An antibody Fv against 3-deoxy-manno-octulosonate-8-phosphatase

The Fv covered a lysine-rich surface of bacterial 3-deoxy-manno-octulosonate-8-phosphatase, made up of the N-terminus, the edge of a strand, and neighbouring helices and loops.

Target sequence: MIKLIVLDVDGTLTDGKLYVTNLGDEMKAFNVKDGLGITQAISQGKEIAIITGKTSQIVTKRCQELGIKEIHQGIKNKIATLDLILEKYSISYDNVAYMGDDLIDLAVMKKCKLAGAPKDSVEEILNISDFISTKNGGDGAVREFIEYILKKENLWNNVVNHFVPTEQ

Starting Fv: VH: QVQLVQSGAEVKKPGASVKVSCKASGYTFTGYYMHWVRQAPGQRLEWMGDILPATGNPGYNQKFKGRVTITRDTSASTAYMELSSLRSEDTAVYYCAREYGDVFDSWGQGTLVTVSS VL: DIVMTQSPLSLPVTPGEPASISCRSRQSLQDSDGINYLAWYLQKPGQSPQLLIYKASNRESGVPDRFSGSGSGTDFTLKISRVEAEDVGVYYCFQYLYAPLTFGGGTKLEIK

Here is the predicted structure of the unmutated complex.
């Protein structure tokens, strides 16, 4: 079973666009459907990790809102960071699902049990992915990936039943 | 050497709660999933849920929806399972088990919980 | 829930003779990686379960080589080449591919 879901930020949780002003302010847009997907994966016993090359307090705040405890920003070597998480949890790459969209994710995604990509990922990422979302990054791709994982493991009905209890 | 030592047997009335403890030693407690499994008399083993002590994030068998709570105290290297609204069919031996390599490689001695009026 | 069916329910064996226990799953326990997520446990009288076999055929460290697991997909077998008195207990198969995790109904091994 998948125990850890690893997500890139830019181009995966976001649309990959840079929104900056002449004064150097920046914005990021996140999808609320991705947010619910993440919180429901946690409720089903999954661990969530963020591994991203950039550093942003916007990302820190969003992760805290969602209950993500493994927040890894400013990362140059994604394999080395993931290896530390796996050692910390005594799990292996056979327990990891990873969604990324660009070449910096390629090597680490090849090691993971389940590689997922947003629809608008670069071709090299799409070619090695076990799951290709019908949605673009920042537009529900992460939600669709999480649904796929939970459905594959027979967990998605628990999520639905939480919101619409069955009579039996 | 991995060792899991559980709290002693308990007798409860229907409608009460029970909290079973599992103290771990001989390994890094925070780094391994801990599971809870029960066995009613003469019945099969039944998985109840788990927790990763590093994060405190539990996962549950939906069969026990709203009645089971799995927690831990990292400073005491101890996991807990609390089962509420007890019924006579909850009479069972309750085990904690450590996960290694996706399977349960070490088990506690078991805790008999008896629910009777 | 993934139903796990064991046979026989009771298995009386003369010491020194072989034993064979069957486990059937309603769904395939073989994932896309080719691995079968099935384990075997022994619960000796008055004891906690102990792991014997994982990934259908891999013996746990310290388990005697008279124990062997085989099978794939939905059908699995535990064999004991020569039963010893210490092998008495209830044998459970266990699937760990799907949530919730489920055990078989058990096979009680007895000495004749």
């Amino acid at each position: 079973m998948i125990k850890l879901i690893v997500l890139d930020v830019d181009g995966t949780l976001t649309d990959g666009k840079l929104y900056v002003t002449n004064l150097g302010d920046e914005m990021k847009a996140f999808n609320v459907k991705d947010g619910l997907g993440i919180t429901q994966a946690i409720s089903q016993g999954k661990e969530i990790a963020i591994i991203t090359g950039k550093t942003s307090q916007i990302v820190t705040k969003r992760c805290q809102e969602l209950g993500i405890k493994e927040i890894h920003q400013g990362i140059k070597n994604k394999i080395a960071t993931l290896d530390l998480i796996l050692e910390k949890y005594s799990i292996s790459y056979d327990n990891v699902a990873y969604m990324g969209d660009d070449l910096i994710d390629l090597a680490v995604m090849k090691k993971c049990k389940l590689a997922g990509a947003p629809k608008d990922s670069v071709e090299e990422i799409l070619n090695i992915s076990d799951f290709i979302s019908t949605k673009n990054g920042g537009d529900g791709a992460v939600r669709e990936f999480i649904e796929y994982i939970l459905k594959k493991e027979n967990l998605w009905n628990n999520v639905v039943n939480h919101f619409v209890p069955t009579e039996q | 050497q991995v060792q899991l030592v559980q709290s002693g047997a308990e007798v409860k009335k229907p409608g009460a709660s029970v909290k079973v403890s599992c103290k771990a030693s001989g390994y890094t407690f925070t780094g391994y999933y801990m599971h809870w499994v029960r066995q009613a008399p003469g019945q099969r083993l039944e998985w109840m849920g788990d927790i990763l002590p590093a994060t405190g994030n539990p996962g549950y068998n939906q069969k026990f929806k709203g009645r089971v709570t799995i927690t831990r105290d990292t400073s005491a290297s101890t996991a807990y399972m609390e089962l509420s609204s007890l019924r006579s069919e909850d009479t069972a031996v309750y085990y904690c088990a450590r996960e290694y390599g996706d399977v349960f490689d070490s088990w506690g001695q078991g805790t008999l919980v008896t629910v009777s009026s | 829930d993934i139903v796990m069916t064991q046979s026989p329910l009771s298995l009386p064996v003369t010491p020194g003779e072989p034993a064979s226990i069957s486990c059937r799953s309603r769904q395939s326990l073989q994932d896309s990686d080719g691995i079968n997520y099935l384990a075997w446990y022994l619960q000796k009288p008055g004891q906690s379960p102990q792991l014997l076999i994982y990934k259908a055929s891999n013996r746990e460290s310290g388990v005697p080589d008279r124990f062997s697991g085989s099978g794939s997909g939905t059908d699995f077998t535990l064999k004991i080449s020569r039963v010893e008195a210490e092998d008495v207990g209830v044998y459970y198969c266990f699937q760990y591919l799907y949530a919730p995790l489920t055990f078989g109904g058990g096979t009680k091994l007895e000495i004749k």

At the start, VH lay over target Lys3, Glu47, Tyr89 and Ser90, while VL met target Met1, Lys113 and the stretch from Lys152 to Leu155. Antibody residues carry a VH or VL label and are numbered sequentially along each chain; unlabelled residues belong to the target. All structures and outcomes came from computer prediction, and none was measured in an experiment. Each variant was built on, and compared with, the best design so far, called the template.

1. VL Y96N + L97Y + Y98F + A99V rewrote part of CDR-L3. The first three residues had only grazed Met1 or its neighbours on the surface, whereas VL Ala99 hydrogen-bonded through its backbone to Glu153 and Asn154 and rested against Leu155. Predicted affinity fell sharply, and the starting design remained the template. No reliable binding pose emerged. So much change in one loop may have disturbed those backbone bonds.

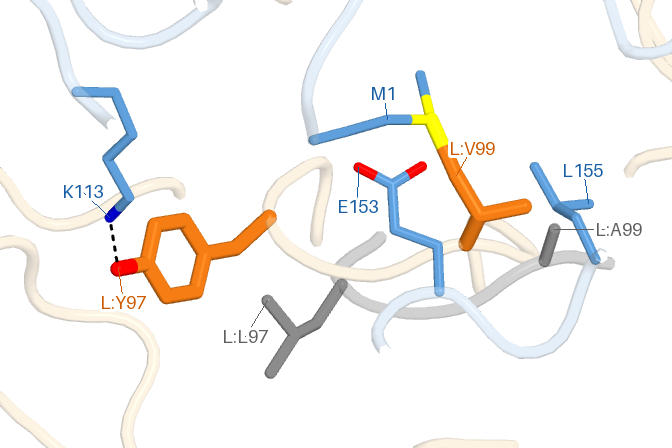
VL A99V and L97Y near target Met1, Glu153 and Leu155, with old side chains in gray, new ones in orange and target residues in blue. In every panel, a dashed line is a polar contact in that particular model; the description keeps to bonds found in a majority of the models.

2. VH G31E + L52P + D102W came with VL L97F. VH Gly31 had made backbone hydrogen bonds to Ser90, VH Leu52 had lain against Glu47 and Tyr89, and VH Asp102 had paired with Lys3 and hydrogen-bonded to Asn95. VL Leu97 had brushed Met1 and Glu153. The variant was dropped after a steep fall in predicted affinity. Its placement was uncertain, but proline could have distorted CDR-H2, and tryptophan could not supply the lost charge.

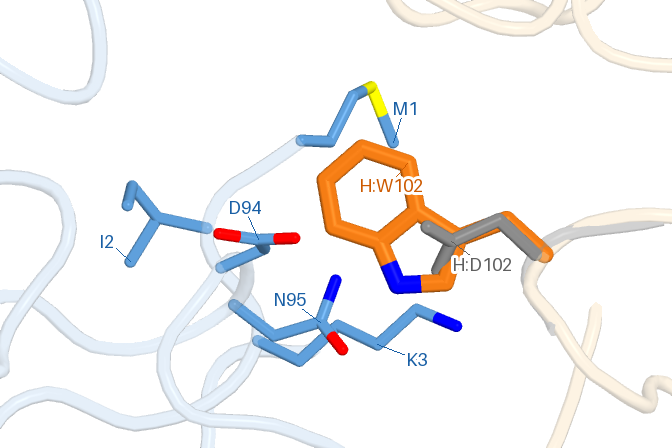
VH D102W, overlaid on the template pose, near target Lys3, Asp94 and Asn95.

3. VH G31S + Y33K and VL S32N replaced the glycine bonded to Ser90, the tyrosine lying against Lys3, and a serine at the fringe of Lys152. Predicted affinity was much lower, so the template stood. The model gave no dependable complex. One plausible cause was the exchange of an aromatic ring for a positive charge beside Lys3.

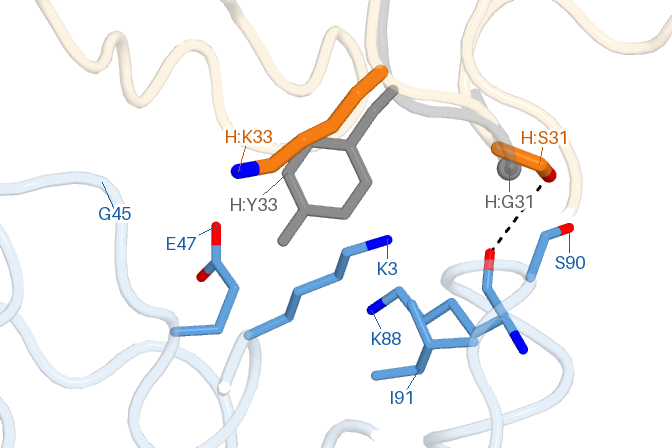
VH G31S and Y33K with target Lys3, Glu47 and Ser90.

4. VH A54F + G59E + E99A altered CDR-H2 and CDR-H3. VH Ala54 had sat against Tyr89, VH Gly59 had skimmed Gly45, and VH Glu99 had formed a salt bridge with Lys3. A large fall in predicted affinity ruled the variant out, and its pose was unresolved. Removing a carboxylate from Lys3 probably hurt, though the phenyl ring might also have crowded Tyr89.

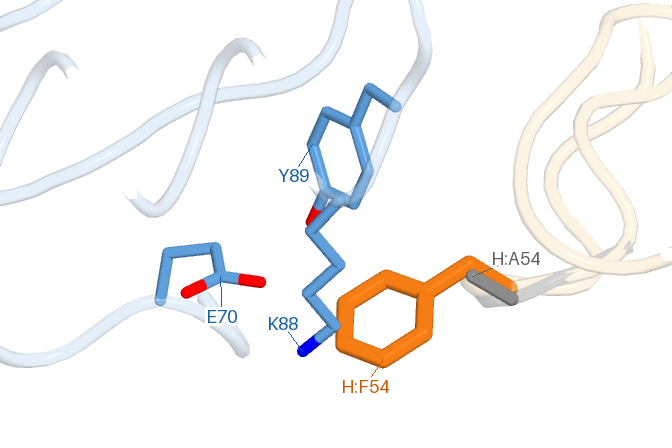
VH A54F, overlaid on the template pose, beside target Lys88 and Tyr89.

5. VH A54Y was combined with VL D31I + L97R. Besides the alanine against Tyr89 and the leucine near Met1 and Glu153, this replaced VL Asp31, which had bridged Lys113 and Lys152. Predicted affinity dropped far below that of the template, which was retained. No trustworthy contacts could be read. Isoleucine cannot pair with lysines, making the lost aspartate a reasonable suspect.

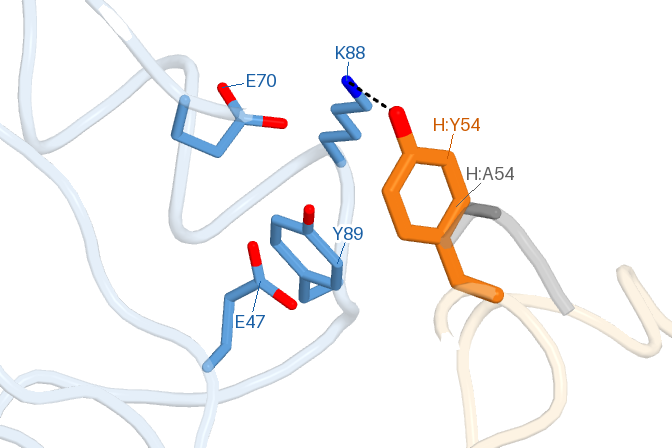
VH A54Y among target Glu47, Lys88 and Tyr89.

6. VH Y33T + G59Y joined VL D33Y + A99T. The old VH residues had lain against Lys3 and close to Gly45; VL Asp33 had formed a salt bridge with Lys113, and VL Ala99 had held the Glu153 to Leu155 segment. Predicted affinity fell heavily, and nothing was kept. The Fv found no clear position, perhaps because Lys3 and Lys113 each lost a partner at once.

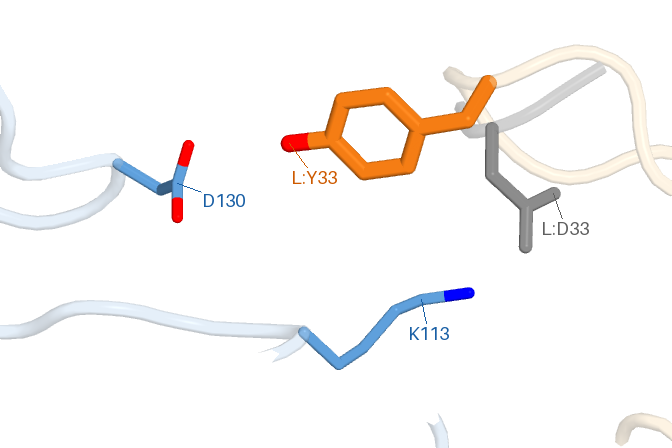
VL D33Y, overlaid on the template pose, near target Lys113 and Asp130.

7. VH G31L + T55V + P58R came with VL Y98K. VH Thr55 had hydrogen-bonded to Glu47, lain against Glu47 and Tyr89, and reached Lys69 through a backbone hydrogen bond. VH Gly31 had bonded to Ser90, while VH Pro58 and VL Tyr98 made only glancing contacts. This variant was also discarded, with far lower predicted affinity and no credible pose. Valine has the shape of threonine without its hydroxyl, so losing the bond to Glu47 may have contributed.

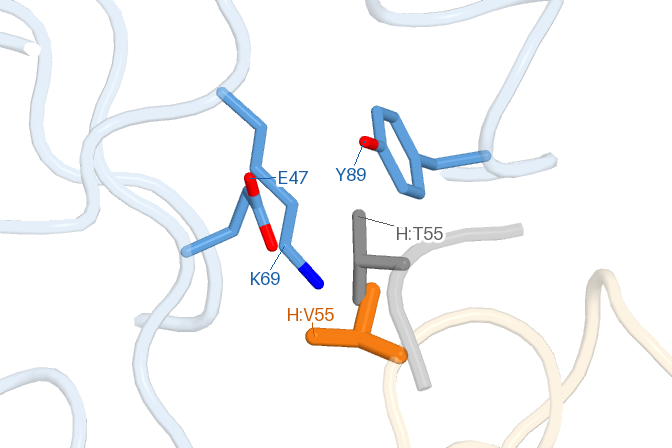
VH T55V with target Glu47, Lys69 and Tyr89.

8. VH P58A accompanied VL N36S + L97E + A99E. The proline had grazed Ile42, Ser43 and Gly45, and the asparagine had no consistent target contact. VL Leu97 had lain near Glu153, and VL Ala99 had bonded to its backbone. Predicted affinity fell a long way, leaving the template unchanged. The binding geometry was undetermined, but the new glutamates could have been repelled by Glu153.

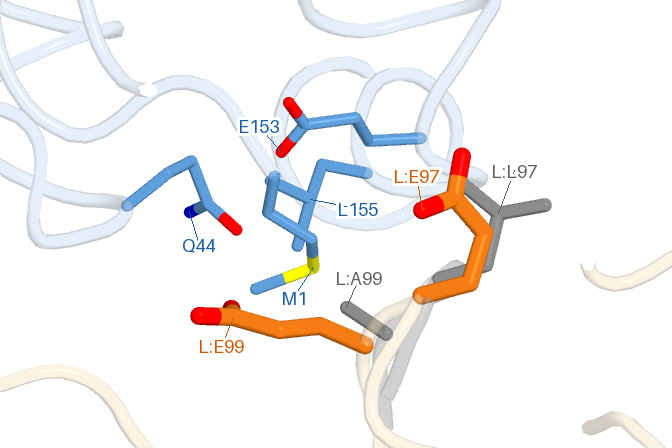
VL A99E and L97E, overlaid on the template pose, near target Met1, Glu153 and Leu155.

9. VH Y32D + T55L and VL Y98H replaced the ring resting on Ser90, the threonine bonded to Glu47, and a tyrosine lightly touching Met1, Lys152 and Glu153. The variant was set aside because predicted affinity declined steeply. No stable placement was found. Leucine, like valine, offered Glu47 no hydroxyl, although losing the ring over Ser90 might have mattered as much.

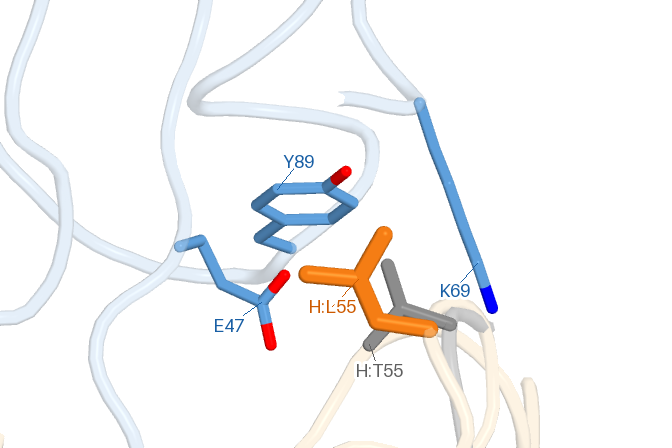
VH T55L, overlaid on the template pose, with target Glu47, Lys69 and Tyr89.

10. VH Y33Q + L52K were paired with VL D33E + Y98W. The VH residues had provided packing against Lys3, Glu47 and Tyr89; VL Asp33 had paired with Lys113, and VL Tyr98 had been peripheral. Predicted affinity again fell greatly, and the template stayed. The model could not place the Fv with confidence. Polar side chains at both VH positions probably stripped away useful nonpolar surface.

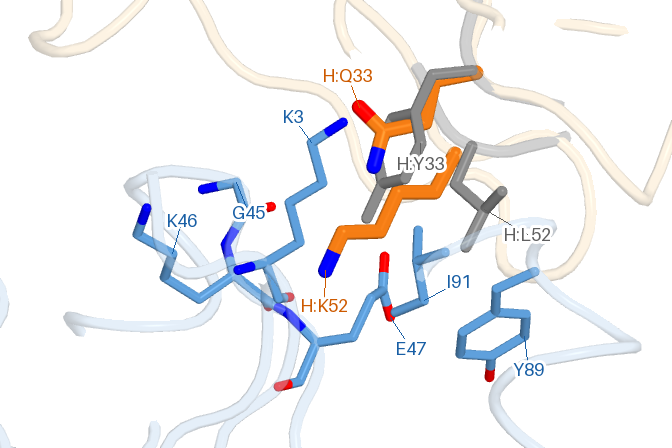
VH L52K and Y33Q, overlaid on the template pose, near target Lys3, Glu47 and Tyr89.

11. VH T55S + P58A and VL L97R changed the threonine engaging Glu47, Lys69 and Tyr89, the proline skimming Ile42, Ser43 and Gly45, and the leucine near Met1 and Glu153. Predicted affinity rose sharply, and this variant became the template. VH Ser55 kept the hydrogen bonds to Glu47 and Lys69 but gave up the threonine's packing. VH Ala58 and VL Arg97 touched the target only lightly, so the contacts did not explain the gain. Both of those substitutions had appeared in poor variants (8 and 5), showing that a combination's result need not apply to each member.

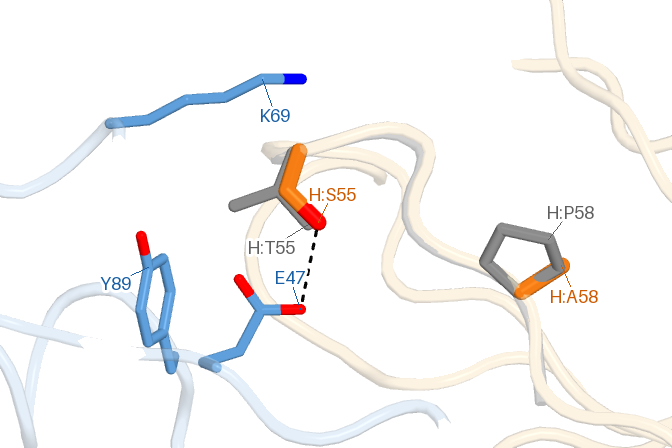
VH T55S and P58A with target Glu47, Lys69 and Tyr89.

12. VH Y33W + A54I were combined with VL R97K + A99Y. VH Tyr33 had lain against Lys3 and VH Ala54 against Tyr89; VL Arg97 had been marginal, and VL Ala99 had engaged Glu153 to Leu155. Predicted affinity rose, and all four substitutions entered the template. VH Trp33 spread across Lys3, Glu47, Tyr89 and Ile91, and VH Ile54 reached Lys88 as well as Tyr89. VL Tyr99 kept the backbone bonds while lying against Met1, Glu153 and Leu155, and VL Lys97 stayed peripheral. The broader packing probably outweighed the loss of the salt bridge between VH Asp102 and Lys3, though no substitution was tested alone.

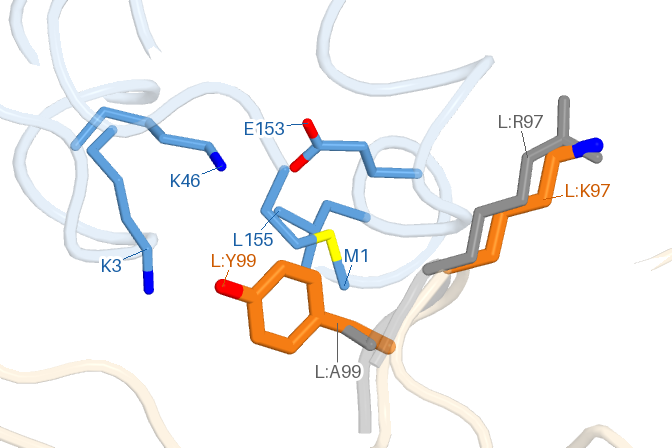
VL A99Y and R97K near target Met1, Glu153 and Leu155.

13. VH Y32F + D102E came with VL D33S + Y99E. The old residues had, respectively, rested on Ser90, hydrogen-bonded to Asn95, paired with Lys113, and covered Met1, Glu153 and Leu155. Predicted affinity fell markedly, so variant 12 remained the template. No convincing pose was obtained. The VL changes looked the more disruptive, removing an acid from Lys113 and replacing a packed ring with an acid beside Glu153.

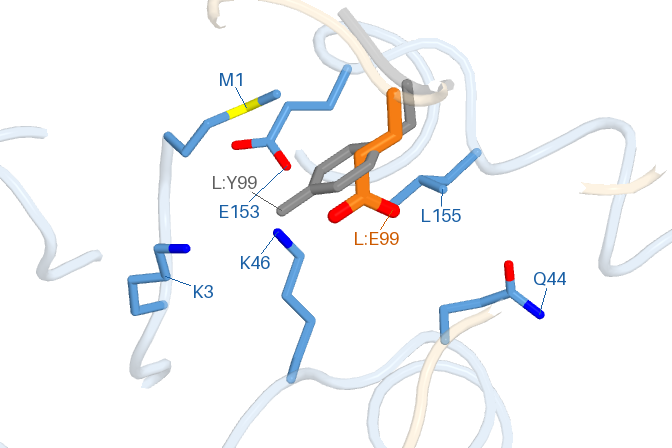
VL Y99E, overlaid on the template pose, near target Met1, Glu153 and Leu155.

14. VH G31Y + Y32D + I54Y + G59S replaced both CDR-H1 residues contacting Ser90, the isoleucine against Lys88 and Tyr89, and a glycine close to Gln44 and Gly45. The fall in predicted affinity was large, and the variant was not adopted. Its pose was uncertain. Bulk at VH position 31 may have disturbed the backbone approach to Ser90, and a ring at VH position 54 may have fitted less well than isoleucine.

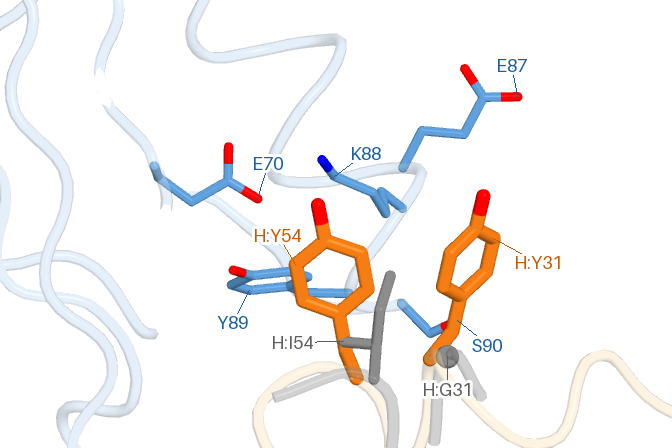
VH I54Y and G31Y, overlaid on the template pose, near target Lys88, Tyr89 and Ser90.

Variant 12 was the best design overall, with a confidently modelled interface and far higher predicted affinity than the start. It carried VH Y33W + A54I + T55S + P58A and VL L97K + A99Y.

Final Fv: VH: QVQLVQSGAEVKKPGASVKVSCKASGYTFTGYWMHWVRQAPGQRLEWMGDILPISGNAGYNQKFKGRVTITRDTSASTAYMELSSLRSEDTAVYYCAREYGDVFDSWGQGTLVTVSS VL: DIVMTQSPLSLPVTPGEPASISCRSRQSLQDSDGINYLAWYLQKPGQSPQLLIYKASNRESGVPDRFSGSGSGTDFTLKISRVEAEDVGVYYCFQYKYYPLTFGGGTKLEIK

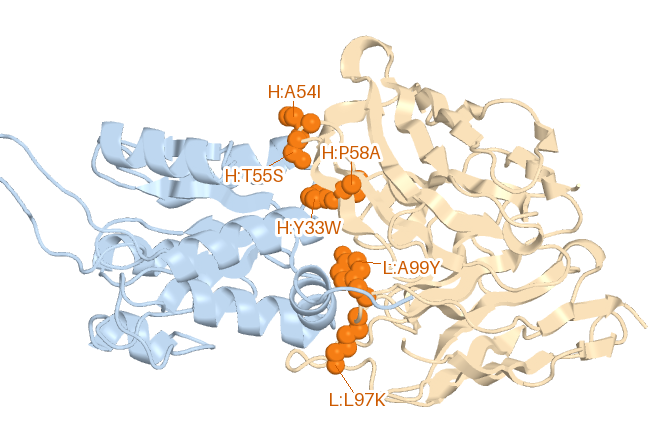
The whole final complex, with the target in pale blue, the Fv in pale orange and side chains that differ from the start as orange spheres.

The predictions favored broad packing around Lys3, Glu47 and Tyr89, supplied by a large aromatic at VH 33 and aliphatic side chains at VH 52 and 54. Glu47 was served by a small hydroxyl at VH 55 and by VH Asn57, and Ser90 by VH Gly31 and Tyr32. Target lysines were best met by acids: VH Glu99 for Lys3, VL Asp31 for Lys113 and Lys152, and VL Asp33 for Lys113. VH Asp102 hydrogen-bonded to Asn95. At VL 99, the favored tyrosine covered Met1 and Leu155 while preserving backbone bonds to Glu153 and Asn154.

The predictions argued against removing those acids, replacing VH Gly31, putting nonaromatic polar residues at VH 33, rings at VH 54 or hydrophobic residues at VH 55, and placing glutamate near Glu153. Because every variant carried several substitutions, these preferences remained inferences from combinations.